# Substitutions in a minibinder against a fungal YCII-related protein

An arginine on one of the target's helices stood out in the binding site, meeting the binder through a salt bridge, a hydrogen bond and packing against a tryptophan. The target was a YCII-related domain-containing protein from Ascomycota, possibly a single domain of it, and the binder was an 84-residue minibinder. All structures and binding outcomes here came from computation, not measurement.

Target sequence: MSSSTSTAPLQEWLVIIPDFVGALDKRVAVRPKHIEGLKEDREDMWLWGGAMLEEPIQPGDTNPPKMKGSAMLIGAKTREEVIERVKKDIYVAEGVWDVSKIQIIPFRSALRKAL

Starting binder: QSYVEDPLAYARAILREGREAARERGELGEFERAFDDLVRSLQEQYGSGAEAAALLSDPDAKPSFSAEEISALKRFAYPYINWF

The predicted pose of the binder on its target:
């Protein structure tokens, strides 16, 4: 069950979405449109995000990382708002994100630091 | 416009993104020097150094690149990208 009304305060939602097996090339190809789509959303929606990796990125490697999904923290009033936005992403339309395996977990941040 | 169907637009987008990411990390100088090295390599191998330099400096430039040149431009940018 989502939170109460459309006037509710924003909540943090930890979101984990694996990619479909074999989706890496498509993910790399459509990523610029994915990033542009994020810039059109509310400024307080995408609190952090990144790619889940099969292995750490090696210094000097010029290949795309071996990405296997995304993890992100989304600011939204309800779980349904999160689901609605995820399903509209180009990564879903292009067969990158496997929404059937999505995890959406209410979250409360304690620490955030950049490397 | 689909970046999958427009390799030039894709390469320009990730080069610009890579430069901005490098700037945010305090690495813009290193990026620019490495990009100058790439430009010289493309000039030597393909004669296309000025065209490659224009991708970052001229948003209206529409040079024609081979698939190999596009690949080189993308591979240069990939290490700088904040992947998501």
């Amino acid at each position: 069950m989502s939170s109460s009304t459309s006037t509710a305060p924003l909540q943090e939602w930890l979101v984990i979405i694996p990619d479909f097996v074999g989706a890496l090339d498509k993910r790399v190809a459509v990523r610029p449109k994915h990033i542009e789509g994020l810039k059109e959303d509310r400024e307080d929606m995408w609190l952090w995000g990144g790619a889940m990796l099969e292995e750490p990125i090696q210094p000097g490697d010029t290949n795309p990382p071996k990405m296997k999904g995304s993890a992100m923290l989304i600011g939204a009033k309800t779980r349904e708002e999160v689901i609605e936005r995820v399903k509209k992403d180009i990564y879903v339309a292009e067969g990158v994100w496997d929404v059937s395996k999505i995890q959406i977990i209410p979250f409360r941040s304690a620490l955030r630091k950049a490397l | 416009q689909s970046y999958v169907e427009d390799p030039l637009a894709y390469a320009r987008a990730i080069l610009r993104e890579g430069r901005e990411a490098a700037r945010e990390r305090g690495e813009l100088g290193e990026f620019e020097r490495a990009f100058d090295d790439l430009v010289r390599s493309l000039q030597e191998q393909y004669g296309s150094g000025a065209e490659a330099a224009a991708l970052l400096s001229d948003p209206d430039a529409k040079p024609s690149f081979s698939a190999e040149e596009i690949s080189a431009l993308k591979r240069f940018a990939y290490p700088y990208i904040n992947w998501f």

That arginine, Arg31, shared a helical face with Val28, Ala29 and Pro32, which the binder's first helix covered. The binder's fourth helix lay against the target's Thr62–Asn63–Pro64 loop, and its tail reached the target's strands. Each mutant was compared with the template, meaning the best design so far, initially the starting binder. Substitutions always refer to the binder.

## Y78L + P79D + N82Q

In the binder's fourth helix, Tyr78 rested on the target's Thr62, Asn63 and Pro64, and Pro79 on Thr62. The backbone of tail residue Asn82 hydrogen-bonded to the target's Arg31. Predicted binding was reduced.

Leu78 reached only Thr62 and Asp79 had no lasting contact, while Gln82 kept the backbone bond and added the target's Ile35. The binder's Tyr10 also lost its bond to the target's Val28. Thinner coverage of the loop probably outweighed gains such as a salt bridge from binder Glu24 to target Lys39.

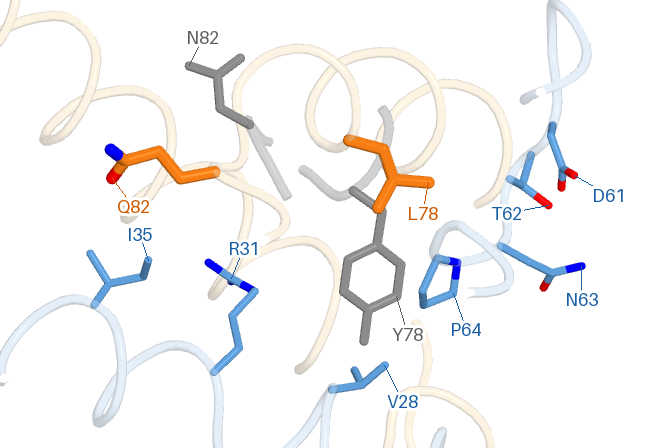
Y78L and N82Q near the target's Arg31, Ile35 and Thr62–Pro64, with old side chains gray, new ones orange and target residues blue. The close-ups each come from a single predicted structure, whose polar contacts are dashed; the text counts only contacts that most of the models share.

## L8A + E32D + F65L

The binder's Leu8 (first helix), Glu32 (second helix) and Phe65 (a loop) had no persistent contact with the target. Predicted binding was essentially unchanged, and the template stayed.

The replacements made no lasting contact either, which probably explains the tolerance, although the binder's Tyr78 slipped off the target's Asn63.

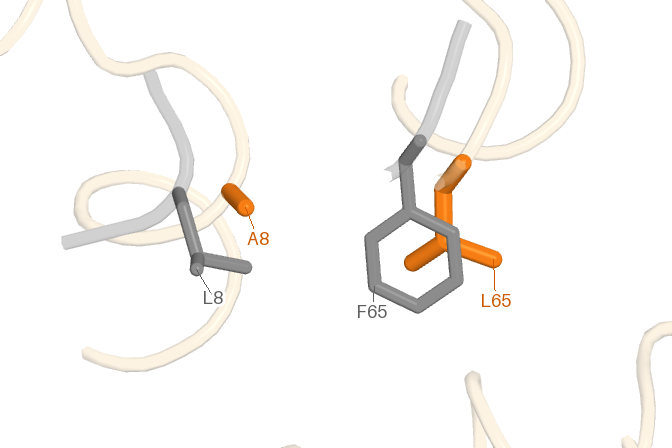
L8A and F65L, with no target residue near enough to be drawn.

## E17R + I81L + N82Q

Glu17, in the binder's first helix, formed the salt bridge with the target's Arg31. In the tail, Ile81 grazed that arginine and Asn82 bonded to it through the backbone. This mutant was expected to reduce affinity sharply.

No reliable binding arrangement emerged. Charge reversal was the natural suspect, since Arg17 would face another positive side chain, but it was not tested alone.

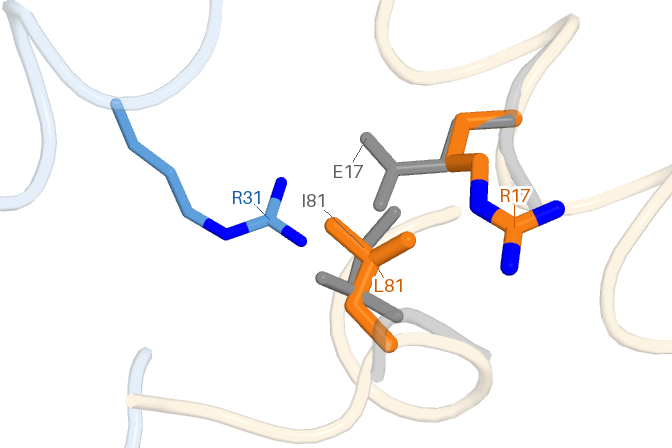
E17R and I81L beside the target's Arg31, with the mutant laid onto the template's pose.

## S2N + R75L + I81A

Arg75, in the binder's fourth helix, hydrogen-bonded to the target's Thr62 and Asn63. The binder's loop residues Ser2 and Ile81 only brushed the target's Lys33 and Arg31, respectively. The combination was expected to hurt badly.

The binder could not be placed with confidence. Leucine's side chain, neither polar nor aromatic, may have suited the polar loop poorly, and alanine offered less to pack against Arg31.

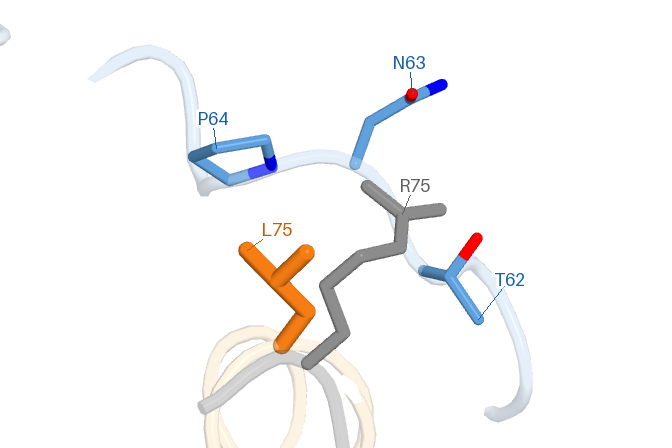
R75L beside the target's Thr62, Asn63 and Pro64.

## Y10A + I14Q + F84Y

In the binder's first helix, Tyr10 covered the target's Val28, Ala29 and Pro32 and hydrogen-bonded to the Val28 backbone, while Ile14 skimmed Pro32. The terminal Phe84 sat in a target pocket formed by Ile35, Leu38, Trp46, Gly49, Gly50, Ser70 and Met72, its backbone bonded to the target's Tyr91. Predicted binding fell steeply.

The modelled complex was too uncertain to interpret. Alanine removed both a ring and a hydroxyl, while Tyr84 would bring a hydroxyl into a largely nonpolar pocket; either could have been costly.

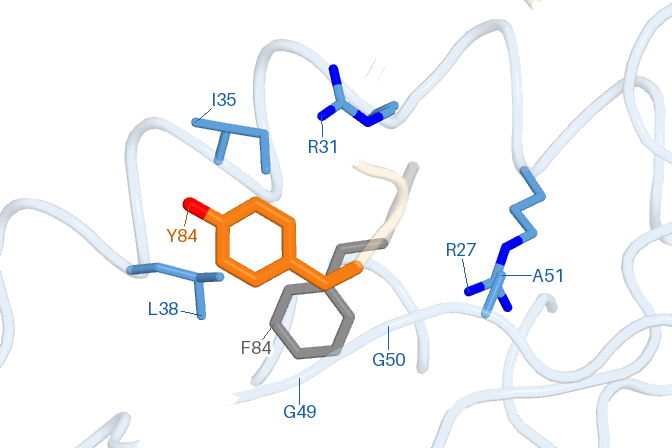
F84Y near the target's Ile35, Leu38, Gly49 and Gly50.

## Q1D + P79H + F84M

The binder's N-terminal Gln1 lightly touched the target's Lys33, Pro79 lay on the target's Thr62, and Phe84 filled the pocket. These substitutions were expected to reduce affinity.

Asp1 and His79 made no steady contact. Met84 bonded through its backbone to the target's Arg27 and Tyr91, but packed only on Ile35 and Leu38. A flexible chain probably could not replace a flat ring against the strand glycines. The binder's Arg75 and Tyr78 also loosened their hold on the target's Thr62.

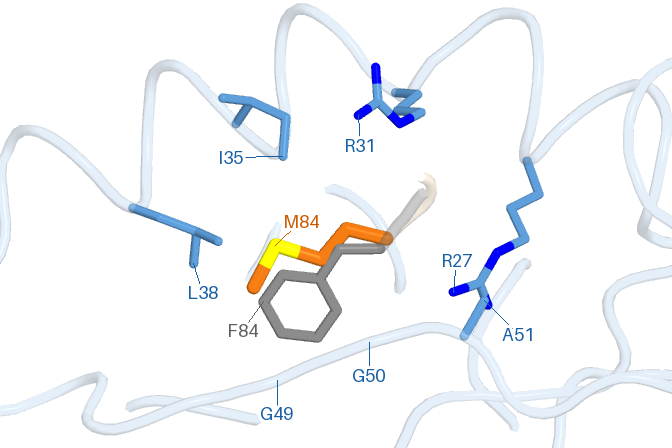
F84M near the target's Arg27, Ile35, Leu38 and Gly50.

## V4I + Y78M + F84K

Val4, in the binder's opening loop, packed against the target's Ala29; Tyr78 covered the target's Thr62 loop, and Phe84 occupied the pocket. The prediction was for much weaker binding.

No dependable pose was found. Burying a lysine charge among nonpolar side chains would be expensive, and losing the Tyr78 ring may have added to the cost.

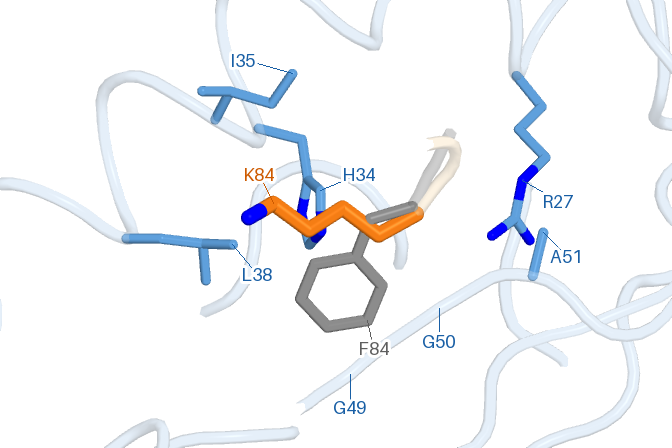
F84K near the target's His34, Ile35, Leu38 and Gly49.

## R75L + Y78T + F84L

The binder's Arg75 and Tyr78 both held the target's Thr62 loop, while Phe84 lay in the pocket. Changing all three was expected to hurt severely.

The binder's position was left unresolved. Each replacement was smaller, so contact was plausibly stripped from the loop and pocket at once.

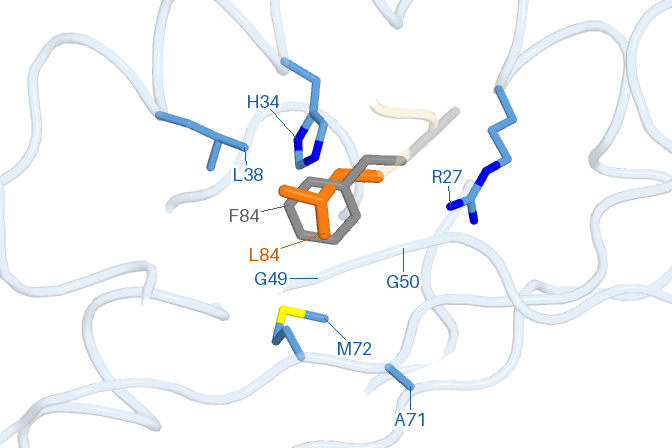
F84L near the target's Leu38, Gly49, Gly50 and Met72.

## Y3F + E17D + R75Y

Tyr3, in the binder's opening loop, lay against the target's Pro32 and Lys33. Glu17 paired with the target's Arg31, and Arg75 hydrogen-bonded to the target's Thr62 and Asn63. This mutant was expected to enhance affinity and became the template.

Phe3 only grazed the target's Ala29, Asp17 kept the salt bridge, and Tyr75 packed on Thr62 and Asn63 without hydrogen bonds, as Tyr78 let go of both. The binder's Ala13 and Ile81 now packed on the target's Pro32 and Arg31, respectively. The shorter acid may have drawn the helices closer, or a ring may have suited the loop; the contributions could not be separated.

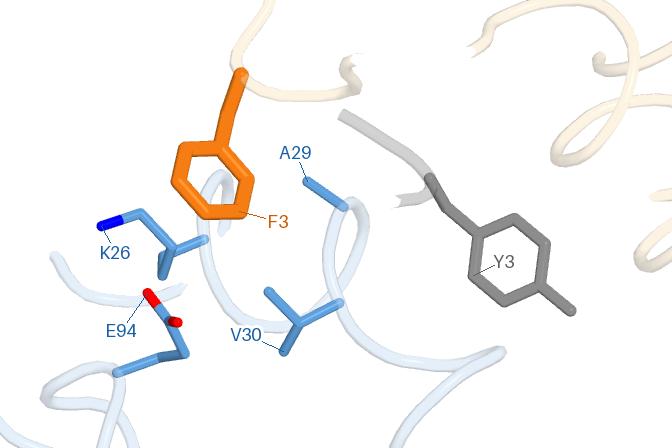
Y3F near the target's Lys26, Ala29 and Val30, with the old binder laid onto the new pose.

## F3K + A13T + Y75H

The binder's Phe3 had slight contact with the target's Ala29, first-helix Ala13 met the target's Pro32, and Tyr75 lay on the target's Thr62 and Asn63. Predicted binding improved, and all three substitutions passed into the template.

Lys3 had no regular partner, and Thr13 stayed on Pro32. His75 kept the packing and added a hydrogen bond to the Thr62 backbone. The binder's Tyr78 regained Thr62 and Asn63, although Tyr10 stopped packing on the target's Val28. A compact, polar ring plausibly fitted the loop better, but histidine was not tested alone.

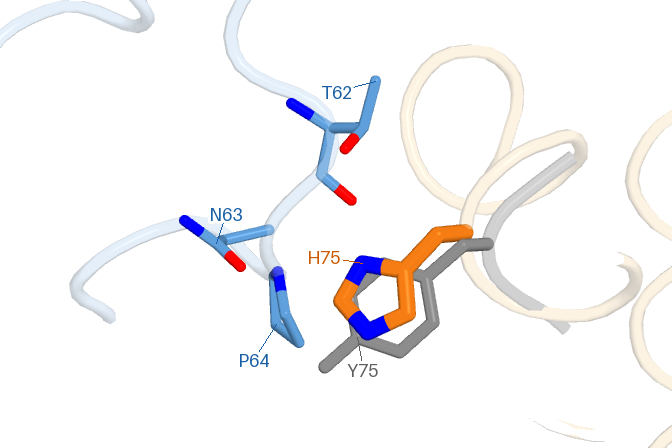
Y75H beside the target's Thr62, Asn63 and Pro64.

## Y10W + W83Y + F84S

The binder's Tyr10 bonded to the target's Val28 backbone, and Phe84 filled the pocket. Tail residue Trp83 nestled among the target's Val28, Arg31, Pro64, Pro65 and Met67, making a backbone-to-backbone bond with Ala51. A large loss of affinity was predicted.

No trustworthy complex resulted. Serine would leave the pocket mostly empty, Tyr83 would span less than tryptophan, and Trp10 lacked the hydroxyl; any of these might have mattered.

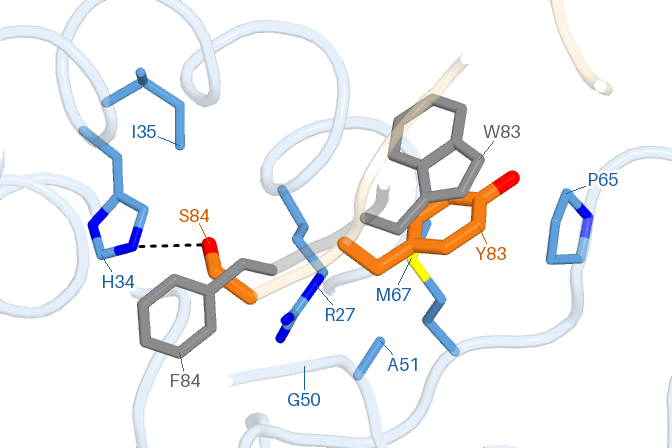
W83Y and F84S near the target's Ile35, Ala51, Pro65 and Met67.

## E5K + N82F + F84L

Glu5, in the binder's opening loop, had no steady partner, Asn82 now only skimmed the target's Arg31, and Phe84 held the pocket. Predicted binding was greatly reduced.

The binder shifted. Lys5 stayed free, and the Phe82 backbone bonded to Arg31. Leu84 gained a backbone bond to the target's His34 but missed Trp46 and Ser70, while the binder's Trp83 lost the target's Pro64. Incomplete filling of the pocket may have unseated the tail.

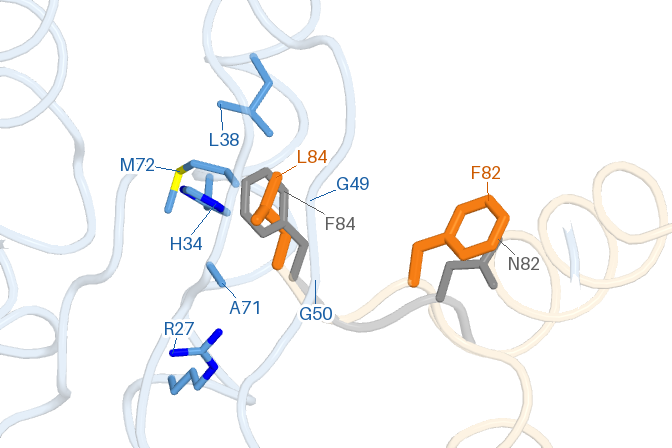
N82F and F84L near the target's His34, Leu38, Gly50 and Met72.

## S2E + E5W + P79Q

In this template, the binder's Ser2 packed against the target's Asp25 and Lys26, Glu5 was free, and Pro79 touched the target's Thr62. The mutant was expected to hurt binding.

Neither Glu2 nor Trp5 held a contact. Gln79 still met Thr62, but the binder's Tyr78 exchanged the target's Asn63 for Val28. Glu2 may have been repelled by Asp25, and proline's rigidity may have helped shape the end of the fourth helix.

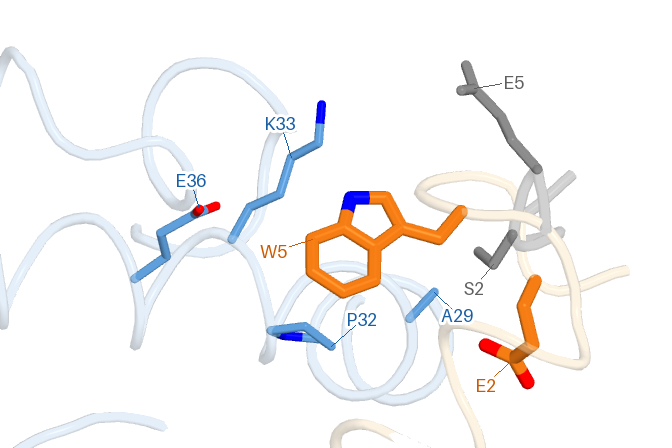
S2E and E5W near the target's Ala29, Pro32, Lys33 and Glu36, with the old binder laid onto the new pose.

## D17G + I81N + F84L

The binder's Asp17 and Ile81 both engaged the target's Arg31, by charge and by packing, while Phe84 sat in the pocket. Affinity was expected to drop sharply.

No placement was convincing. Glycine removed the salt bridge and tends to destabilize helices, which probably compounded the loss of nonpolar bulk in the tail.

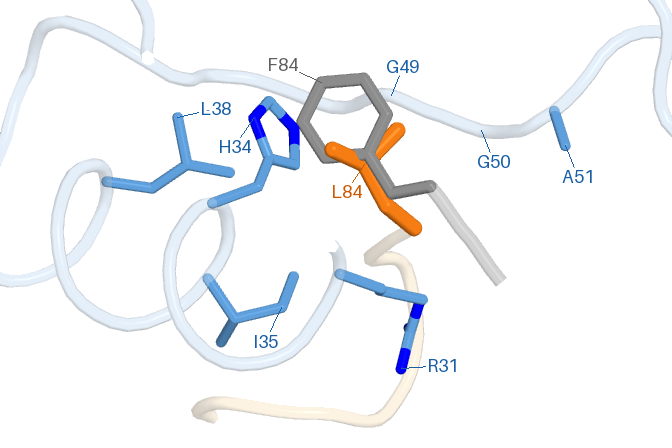
F84L near the target's Arg31, Ile35, Leu38 and Gly50.

## S2R + H75Q + F84I

The binder's Ser2 touched the target's Asp25 and Lys26, His75 bonded to the target's Thr62 backbone, and Phe84 filled the pocket. These substitutions were expected to hurt considerably.

Arg2 lost the contacts, and Gln75 only brushed Thr62 and Asn63. Ile84 missed the target's Trp46 and Ser70, and its backbone bonded to Arg27 and His34 instead of Tyr91. Both rings seemed to provide a fit that their replacements lacked.

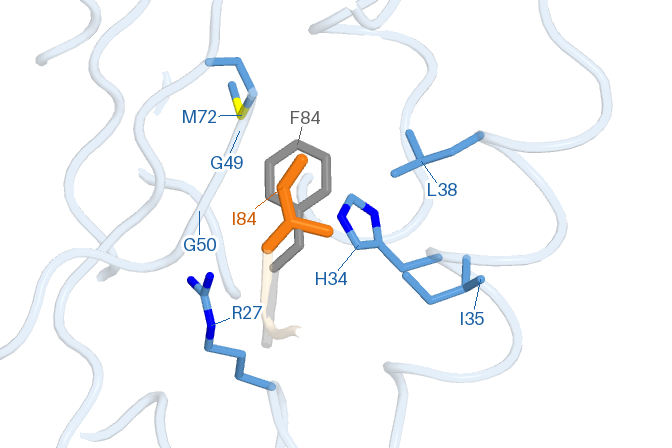
F84I near the target's Arg27, His34, Leu38 and Met72.

## E5F + Y10F + T13Y

The binder's Glu5 was free, Tyr10 bonded to the target's Val28 backbone and covered Ala29 and Pro32, and Thr13 also met Pro32. Predicted binding was far weaker.

The pose was uncertain. Phe10 could not make the side-chain hydrogen bond, and Tyr13 may have been too bulky beside Pro32.

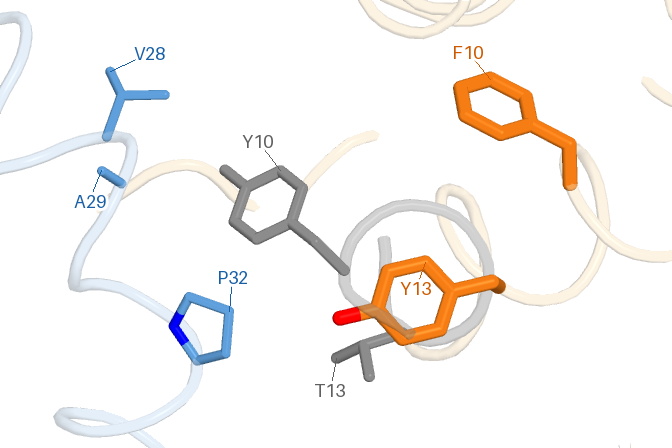
Y10F and T13Y near the target's Val28, Ala29 and Pro32, with the mutant laid onto the template's pose.

## E5D + D17E + H75R

The binder's Glu5 had no partner, Asp17 paired with the target's Arg31, and His75 held the target's Thr62 and Asn63. This mutant, which restored the starting residues at 17 and 75, was expected to reduce affinity greatly.

Asp5 stayed free, Glu17 kept the salt bridge, and Arg75 hydrogen-bonded to both loop residues. The contacts did not explain so large a loss, though longer, more flexible side chains may have cost more to fix in place.

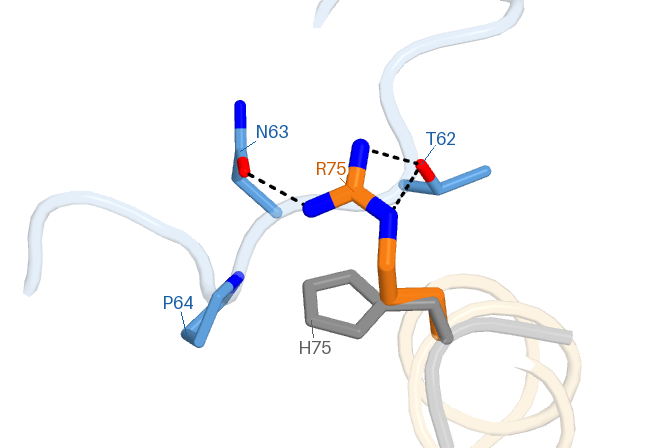
H75R beside the target's Thr62, Asn63 and Pro64.

## The resulting design

The best design carried Y3K + A13T + E17D + R75H. Its predicted binding was far better than the starting binder's, and its interface was modelled with confidence.

Final binder: QSKVEDPLAYARTILRDGREAARERGELGEFERAFDDLVRSLQEQYGSGAEAAALLSDPDAKPSFSAEEISALKHFAYPYINWF

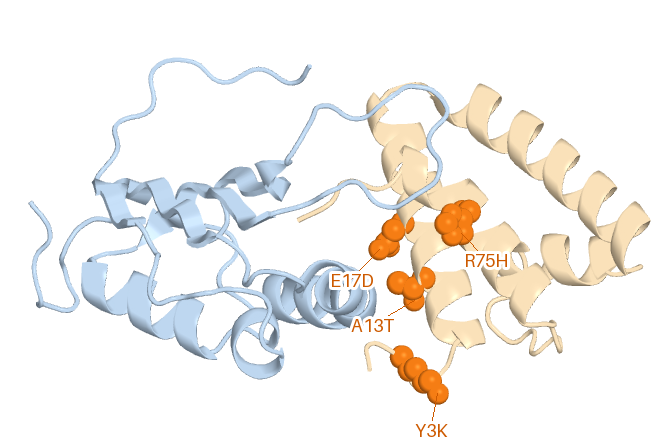
The final complex, with the target pale blue, the binder pale orange and side chains that differ from the start as orange spheres.

## What this target wants from a binder

Because substitutions came in groups, these preferences are inferences. In the binder's tail, the predictions favored Phe84 in the pocket lined by the target's Leu38, Trp46, Gly49, Gly50 and Met72. Every mutant replacing it fared worse, whether with an aliphatic, polar or charged residue, or even tyrosine. They also favored keeping the broad Trp83 ring between the target's helix and its Pro64–Met67 segment.

Along the target's helix, the predictions favored binder Tyr10 with its hydroxyl, a small residue such as threonine at 13, a short acid at 17 and Ile81 against the target's Arg31. At the target's Thr62 loop, they favored a ring at binder position 75, preferably histidine, supported by Tyr78 and Pro79. Ser2 was best left alone, whereas positions 3, 8, 32 and 65 tolerated change.

The changes to avoid, by these predictions, were removing or reversing the charge opposite Arg31, adding bulk beside Pro32, and exchanging the rings at 10, 75, 78 or 84 for non-aromatic side chains.